Side chains at the interface of a minibinder and an IrrE-like domain

A tryptophan beside a tyrosine in a loop marks this site on the target, an IrrE N-terminal-like domain-containing protein from Xanthomonadales. Nearby lie several acidic residues and a stretch running from a second tryptophan to an arginine. The binder has 68 residues and faces the site with four strands and their loops. All structures here are modeled and all binding effects predicted, not measured.

Target sequence: MLTLSHLAFDDVATLLARYDLRLQRVDDGEPIPGSYWGDTEAGLIGSTVYARGDTPLHSLLHEAAHLIVLPPERRAQVHTDATDSIEEEDAVCVLQCLLGDAIPGASRERIFEDMDSWGYSFRLGSARAYVEQDAESSWQWLAERGLVRLPERVLAA

Starting binder, the first lead: MSIEEKIEELLKEYGVTELKPSGPSLLSNYQSDDKDVFVNVNMNEKGNAKVTIRDYKERKIVKVKLEA

Here is the predicted structure of the unmutated complex.
Amino acid sequence: MLTLSHLAFDDVATLLARYDLRLQRVDDGEPIPGSYWGDTEAGLIGSTVYARGDTPLHSLLHEAAHLIVLPPERRAQVHTDATDSIEEEDAVCVLQCLLGDAIPGASRERIFEDMDSWGYSFRLGSARAYVEQDAESSWQWLAERGLVRLPERVLAA
Amino acid sequence: MSIEEKIEELLKEYGVTELKPSGPSLLSNYQSDDKDVFVNVNMNEKGNAKVTIRDYKERKIVKVKLEA
Repeated sequence: MLTLSHLAFDDVATLLARYDLRLQRVDDGEPIPGSYWGDTEAGLIGSTVYARGDTPLHSLLHEAAHLIVLPPERRAQVHTDATDSIEEEDAVCVLQCLLGDAIPGASRERIFEDMDSWGYSFRLGSARAYVEQDAESSWQWLAERGLVRLPERVLAA
Repeated sequence: MSIEEKIEELLKEYGVTELKPSGPSLLSNYQSDDKDVFVNVNMNEKGNAKVTIRDYKERKIVKVKLEA
């Protein structure tokens, strides 16, 4: 499991800042503010993502992606639970993988593996299979919001 | 109710009747017979469970914490 402590904090914070998000480090052993799951899972309140050194990168990027897909004016009302929409959740799961490529020491491939170890439970049995072979509506949902360019297989479909 | 019984009741609510966990640890994946509902149960060492339900019939994601 790749965690925040395995990475340069400033590299992760720089990625989030591209989307007007703040990364707040939480001291080891302290509860993570805005964490729905608790334990090591990242939290969100407004435009701030909270994480500890032991927070998995997939969890951090998942919460960041929930904020990224929202217009900035809607972020102030977000607490712990970003959505109950399966369409938004699945699109966020695609985006969080792609964001992994933008962090030195991480990759979308590592995020696939860590998501499967955590148990995101995609219908094709893995995050990789979902993103690479399934996710056409999620890719379109993100592209409509200007967040991704459609891969060739989705353009040809 | 035990954590196992809470999980069983939740799975039955979503039409999941096979309760055989798979995987090398506390991680279990289930699906409904019609393949419209997908569930993960992630148990920690304290016996608490994080349950994620992808319900494509109702078009909802449901996240449930179950404590022992």

Trial 1. Up, down or flat: how do Asn42 to Arg, Arg54 to Ala and Arg59 to Asp in the binder affect binding?

Prediction: Sharply down, with no reliable bound structure. In the current lead, Asn42 hydrogen-bonds to the target's Trp118 backbone, Arg54 pairs with its Asp90 while resting against Ile86 and Phe122, and Arg59 pairs with its Glu87. Alanine can do little of Arg54's work, a plausible cause, though no change is tested alone.

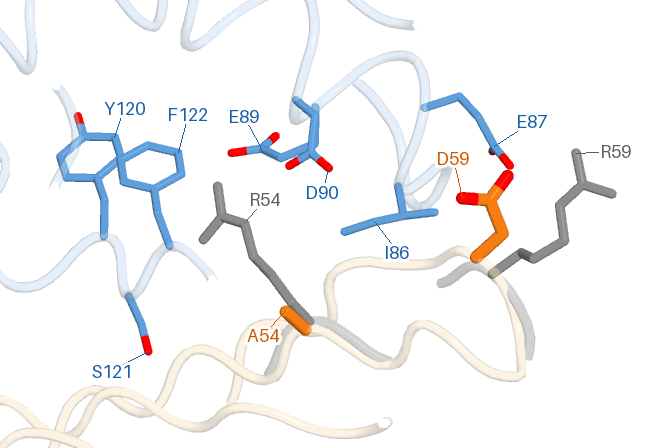
Arg54 to Ala and Arg59 to Asp, laid onto the earlier pose near target Ile86, Glu87 and Asp90, with old side chains gray, new ones orange and target residues blue. The close-ups each come from a single predicted structure, whose polar contacts are dashed; a bond that most other predictions lack is treated as absent in the text.

Trial 2. How does a binder with Asn29 to Met, Arg59 to Phe and Lys65 to Arg fare against the current lead?

Prediction: It fares far worse, and its placement is uncertain. Asn29 only grazes target Ser121, but Lys65 lies along target Tyr36 and Trp37, where arginine's broader tip may fit poorly. Phenylalanine also cannot keep the salt bridge to target Glu87.

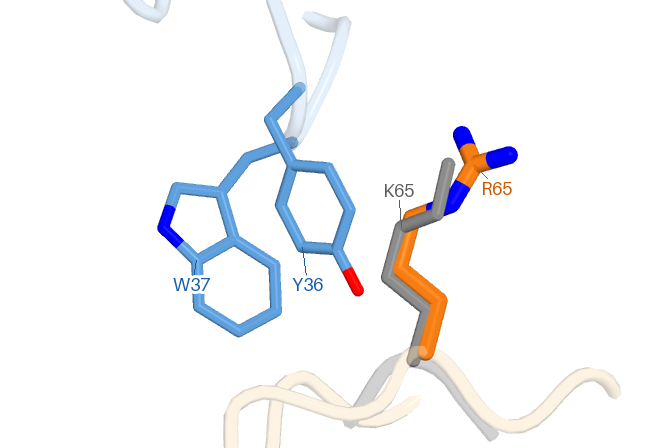
Lys65 to Arg beside target Tyr36 and Trp37.

Trial 3. Are Leu27 to Ser, Phe38 to Leu and Ile61 to Lys likely to hurt the interaction?

Prediction: Yes, they likely hurt it. Ser27 loses leucine's snug contact with target Gly119, while Leu38 still reaches target Arg123. Lys61 keeps the backbone hydrogen bond to target Asp84 and pairs with Glu89, but gives up Ile86, and the binder's Lys63 switches from Glu89 to Asp81. The new charge pair may not repay the lost nonpolar contact.

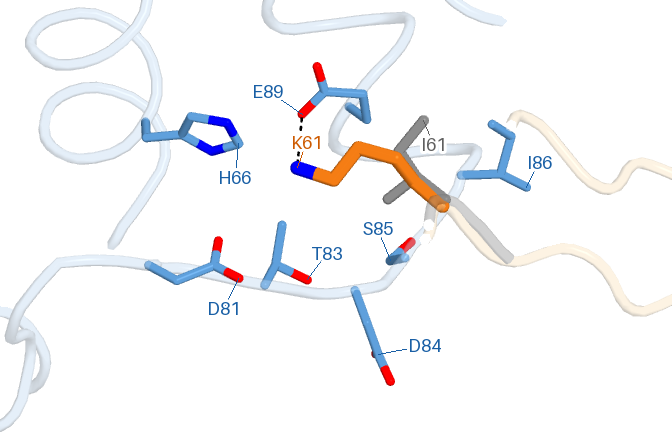
Ile61 to Lys among target Asp84, Ile86 and Glu89.

Trial 4. Are Phe38 to Leu, Arg59 to Tyr and Lys60 to Leu an upgrade?

Prediction: No, a large downgrade. Leu38 meets target Phe122 as well as Arg123, but Tyr59 forfeits the Glu87 salt bridge, and position 60 stays peripheral. The binder's Arg54 also lets go of target Tyr120 and Phe122, so the damage may extend beyond the changed residues.

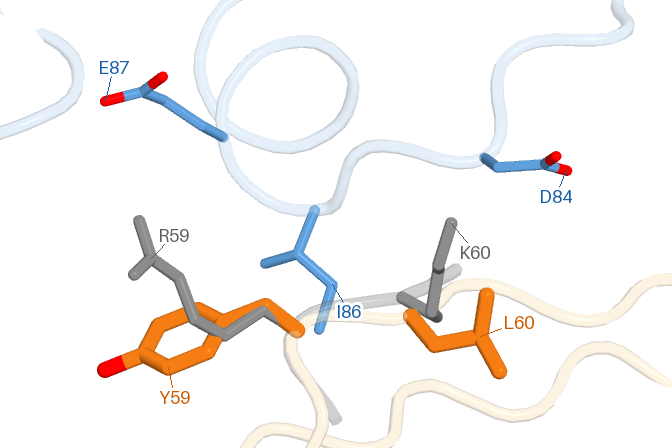
Arg59 to Tyr and Lys60 to Leu near target Asp84, Ile86 and Glu87.

Trial 5. What is the impact of Ser25 to Thr and Asn42 to Arg on binding strength?

Prediction: It decreases. Position 25 makes no lasting contact either way. Arg42 leans on target Trp118 but lacks asparagine's hydrogen bond to that backbone, and the binder's Lys50 loses target Glu41. These polar losses may outweigh the added surface.

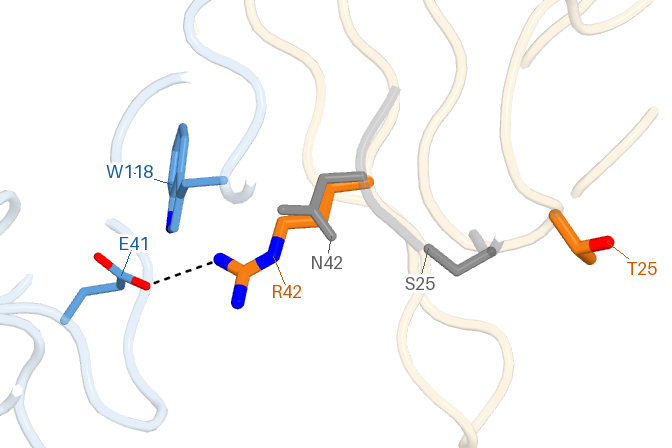
Asn42 to Arg and Ser25 to Thr, with target Glu41 and Trp118.

Trial 6. Can a variant with Leu26 to Ile and Gln31 to His out-bind the current lead?

Prediction: No, it falls short. Neither position holds the target before or after. The binder's Lys50 loses its salt bridge to target Asp39, but the contacts do not explain why.

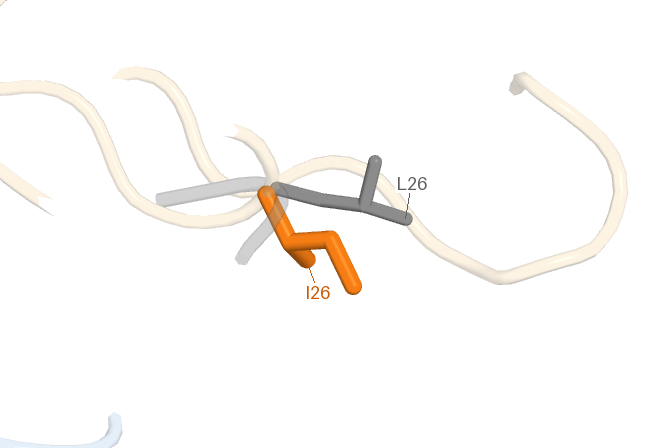
Leu26 to Ile, with no target residue near enough to draw.

Trial 7. Do Ser22 to Ile and Phe38 to Gln send binding up, down or leave it flat?

Prediction: Far down, with no dependable complex. Ser22 has no steady partner, whereas Phe38 lies against target Arg123. Aromatic rings suit arginine's flat, charged group, so polar glutamine is the likelier culprit.

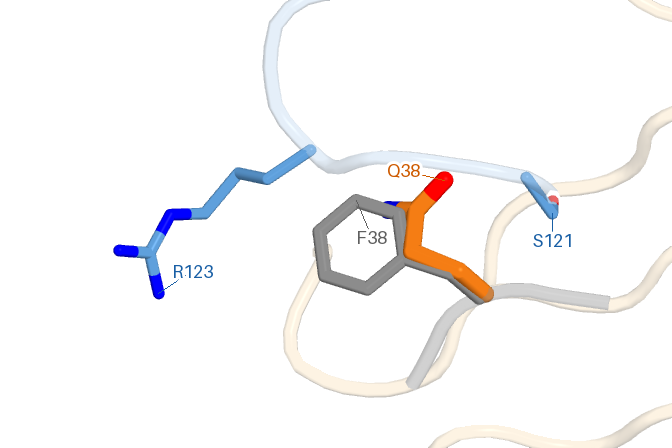
Phe38 to Gln near target Ser121 and Arg123.

Trial 8. How does the variant with Ser28 to Pro, Asn29 to Thr and Asn42 to Arg compare?

Prediction: It fares better and becomes the current lead. Thr29 settles against target Gly119, where asparagine only brushed Ser121. Arg42 now keeps the hydrogen bond to target Trp118, rests against that residue and pairs with Glu41. Pro28 makes no steady contact but may shape its loop, where Leu26 gains a backbone hydrogen bond to target Ser117. Since Arg42 also appears in trials 1 and 5, its value seems to depend on its company.

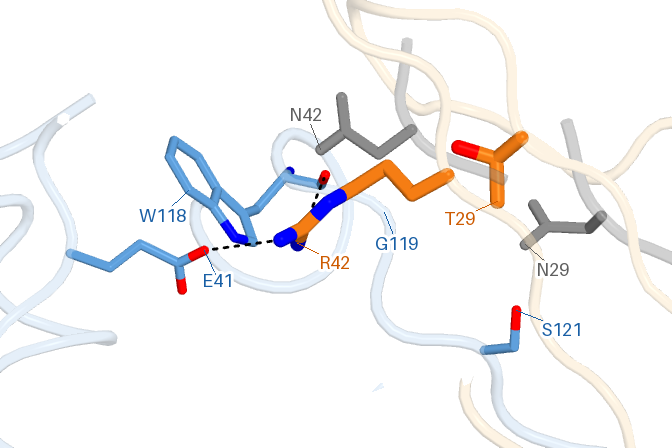
Asn42 to Arg and Asn29 to Thr, with target Glu41, Trp118, Gly119 and Ser121.

Trial 9. Would Asp33 to Ala, Arg42 to His and Lys60 to Val harm the interaction?

Prediction: Yes, badly, and no trustworthy pose emerges. In the current lead, Asp33 pairs with target Arg123 and Arg42 with target Glu41. Alanine is too small to replace the first, and histidine is shorter than arginine and mostly neutral. Lys60 is marginal, so it probably matters less.

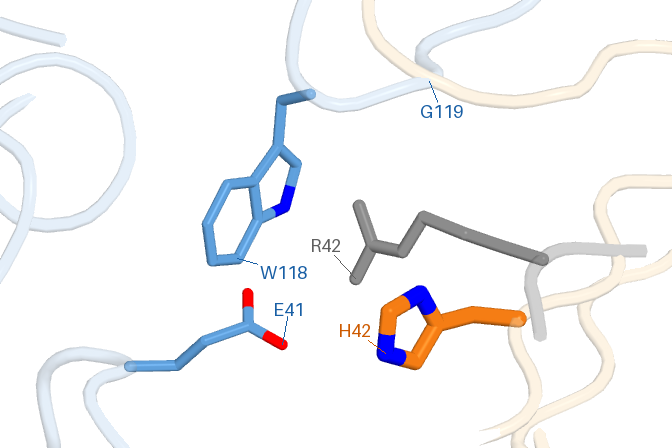
Arg42 to His, laid onto the earlier pose by target Glu41, Trp118 and Gly119.

Trial 10. Do Ser25 to Asn, Phe38 to Leu and Lys63 to Glu upgrade the current lead?

Prediction: No, they are a steep downgrade. Asn25 gains a hydrogen bond to the target's Asp116 backbone, but Leu38 slips off Arg123. Lys63 had lain along target Tyr36 and Trp37 and paired with Asp81 and Glu89. Glutamate loses all this and puts a negative charge near Glu89, so repulsion probably contributes.

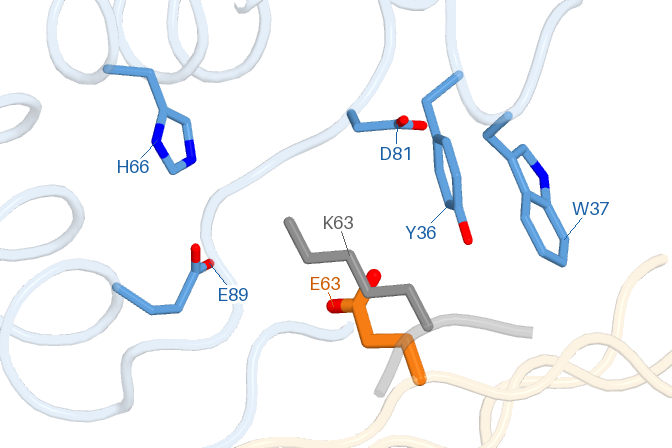
Lys63 to Glu among target Tyr36, Trp37, Asp81 and Glu89.

Trial 11. What do Ser25 to Thr and Gln31 to His do to binding strength?

Prediction: It increases, and both are carried forward. Glancing contacts become close ones, with Thr25 against target Ser117 and His31 against target Ser121. Neither touched the target steadily in trials 5 and 6, which suggests that the changes of trial 8 brought them within reach.

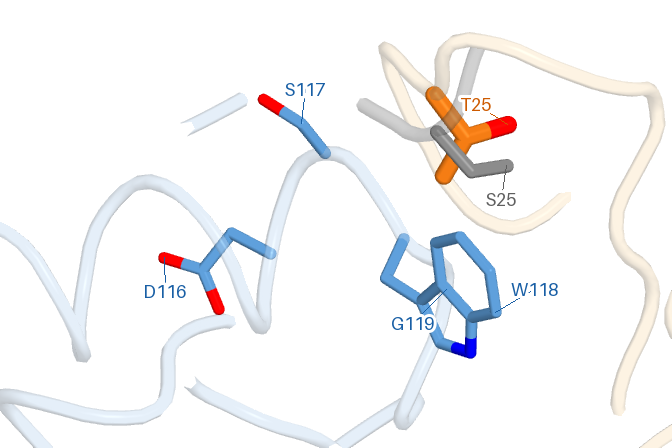
Ser25 to Thr beside target Asp116, Ser117, Trp118 and Gly119.

Trial 12. Can Thr52 to Val with Asp55 to His beat the current lead?

Prediction: No, it falls far short, with no convincing bound pose. Thr52 only skims target Trp37, and Asp55 target Ile86, so the contacts do not account for the drop. These polar groups may support the binder's own structure.

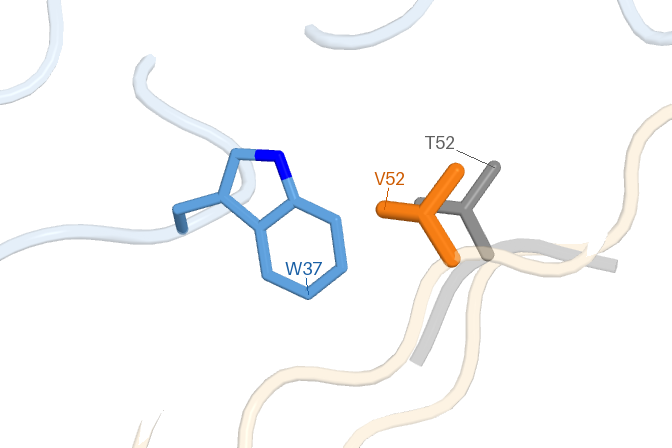
Thr52 to Val next to target Trp37.

Trial 13. With His31 to Thr and Tyr56 to Glu, is binding up, down or flat?

Prediction: About flat, so the current lead stays. Thr31 loosens the contact with target Ser121. Tyr56 had covered target Ile86 and hydrogen-bonded to Arg123, whereas Glu56 forms a salt bridge with Arg123, and the binder's Lys60 gains one with Asp84. Charge pairing may offset the lost ring contacts.

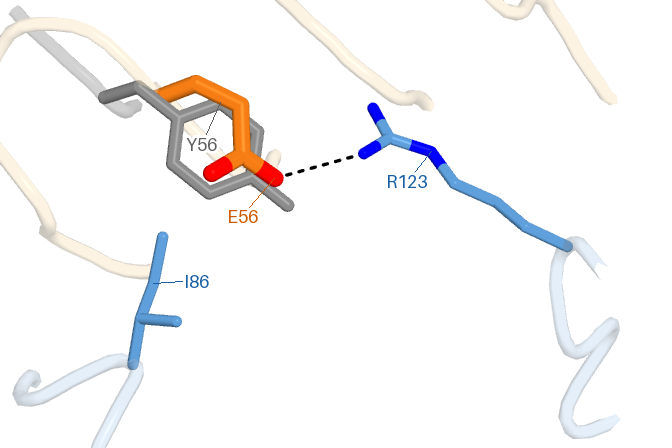
Tyr56 to Glu with target Ile86 and Arg123.

Trial 14. How does the binder fare with Ser22 to Ile, Asp33 to Phe and Arg59 to Asp?

Prediction: Better, and it becomes the current lead. Ile22 trades a hydrogen bond to target Ser121 for close contact, while the binder's His31 gains a hydrogen bond there. Phe33 lies against target Arg123 without aspartate's salt bridge, so a ring apparently suits that arginine too. Asp59 gives up target Glu87, which suggests that this pairing is dispensable and does not alone explain the earlier drops.

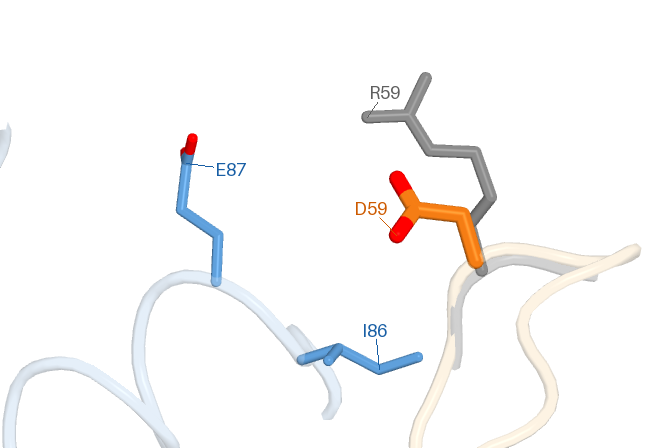
Arg59 to Asp near target Ile86 and Glu87.

Trial 15. Are Thr29 to Asp, Arg42 to Met and Lys63 to Arg likely to weaken the interaction?

Prediction: Yes, severely, leaving the pose unresolved. Aspartate brings a charge to where Thr29 meets target Gly119, and methionine cannot pair with target Glu41. Arginine keeps Lys63's charge but may fit differently along target Tyr36 and Trp37. Any of these could be responsible.

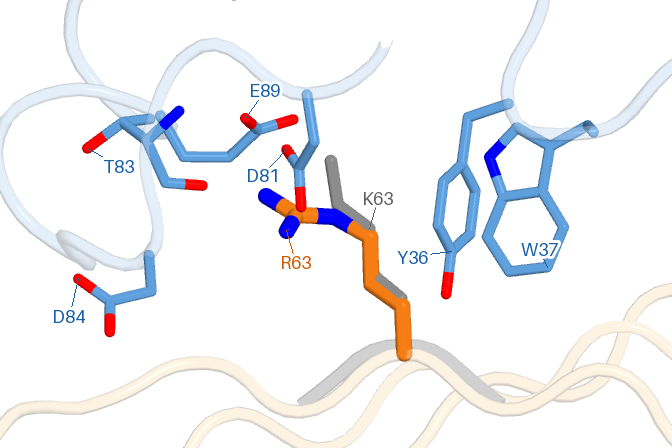
Lys63 to Arg, laid onto the earlier pose near target Tyr36, Trp37, Asp81 and Glu89.

Trial 16. Is the combination of Leu26 to Gln, Thr29 to Leu and Asn44 to His an upgrade?

Prediction: No, a major downgrade. Gln26 keeps the backbone bond to target Ser117 but loses leucine's contact with Met1. Leu29 still meets target Gly119, and position 44 stays at the fringe. The binder's Ile22 and Ile61 also shed contacts, perhaps because the bulkier Leu29 shifts the fit.

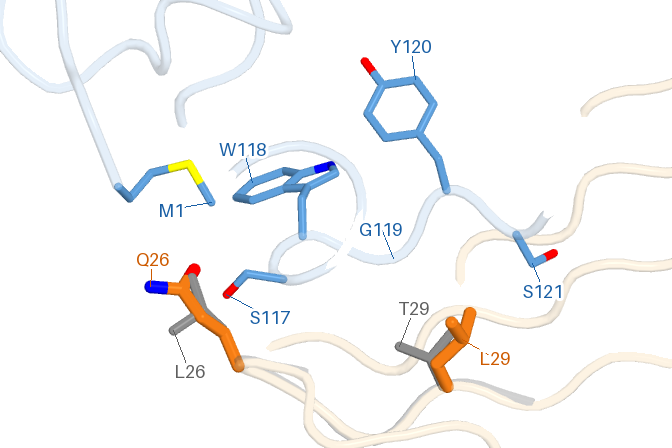
Leu26 to Gln and Thr29 to Leu, with target Met1, Ser117 and Gly119.

Trial 17. How do Phe33 to Gln, Asp34 to Ser and Lys50 to Val affect binding strength?

Prediction: It decreases. Gln33 hardly reaches target Arg123, Ser34 loses a backbone hydrogen bond to it, and the binder's Phe38 leaves it too. Val50 keeps target Trp37 but cannot pair with Glu41. New polar contacts with target Asp39 seem not to compensate.

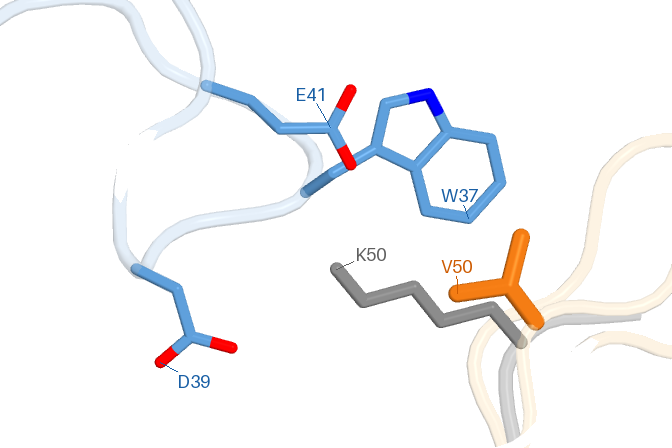
Lys50 to Val near target Trp37, Asp39 and Glu41.

Trial 18. Can a variant with Tyr56 to Ala, Asp59 to Met and Val64 to Ala out-bind the current lead?

Prediction: No, it trails by a wide margin. Ala56 loses tyrosine's hold on target Ile86 and Arg123 and, unlike the glutamate of trial 13, offers nothing in return. Positions 59 and 64 remain marginal, while the binder's Phe38 loses target Phe122 and Arg123.

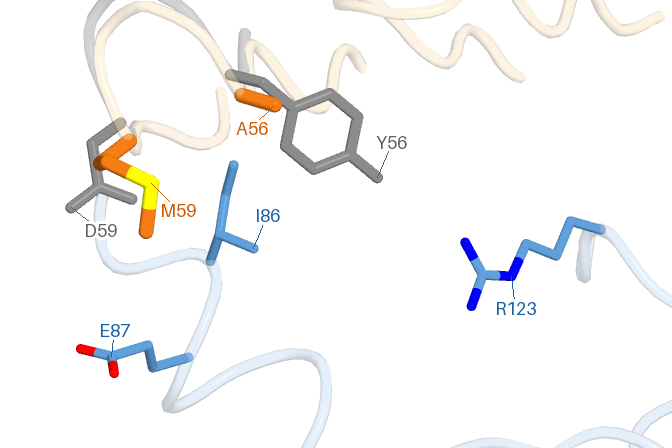
Tyr56 to Ala and Asp59 to Met near target Ile86, Glu87 and Arg123.

The best design overall is that of trial 14, which also carries the changes of trials 8 and 11. It is predicted to bind far better than the start, with a confidently modeled interface.

Final binder: MSIEEKIEELLKEYGVTELKPIGPTLLPTYHSFDKDVFVNVRMNEKGNAKVTIRDYKEDKIVKVKLEA

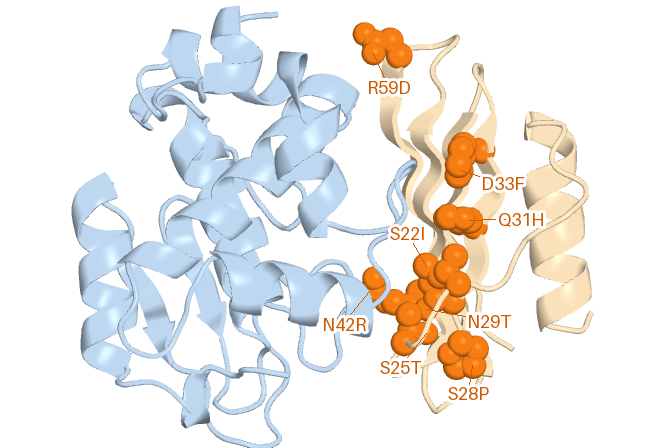
The whole final complex, with the target pale blue, the binder pale orange and side chains that differ from the start as orange spheres.

The predictions favor long, positive side chains facing the target's aromatic loop and acidic residues: Lys50, Lys63 and Lys65 along target Trp37, Arg42 between target Glu41 and Trp118, and Arg54 at target Asp90. Target Ile86 suits the nonpolar surfaces of Ile61 and Tyr56, though glutamate at 56 seems tolerable. Target Arg123 favors rings at binder positions 33 and 38. Along target Ser117 to Ser121, the models prefer the close fit of Ile22, Thr25, Thr29 and His31, with backbone hydrogen bonds from Leu26 to target Ser117 and from Ile61 to target Asp84 securing the edges.

The predictions disfavor a negative charge at binder position 63, alanine at 54 or 56, and the loss of Phe38 or Arg42. Because the changes came in groups, each of these preferences is an inference.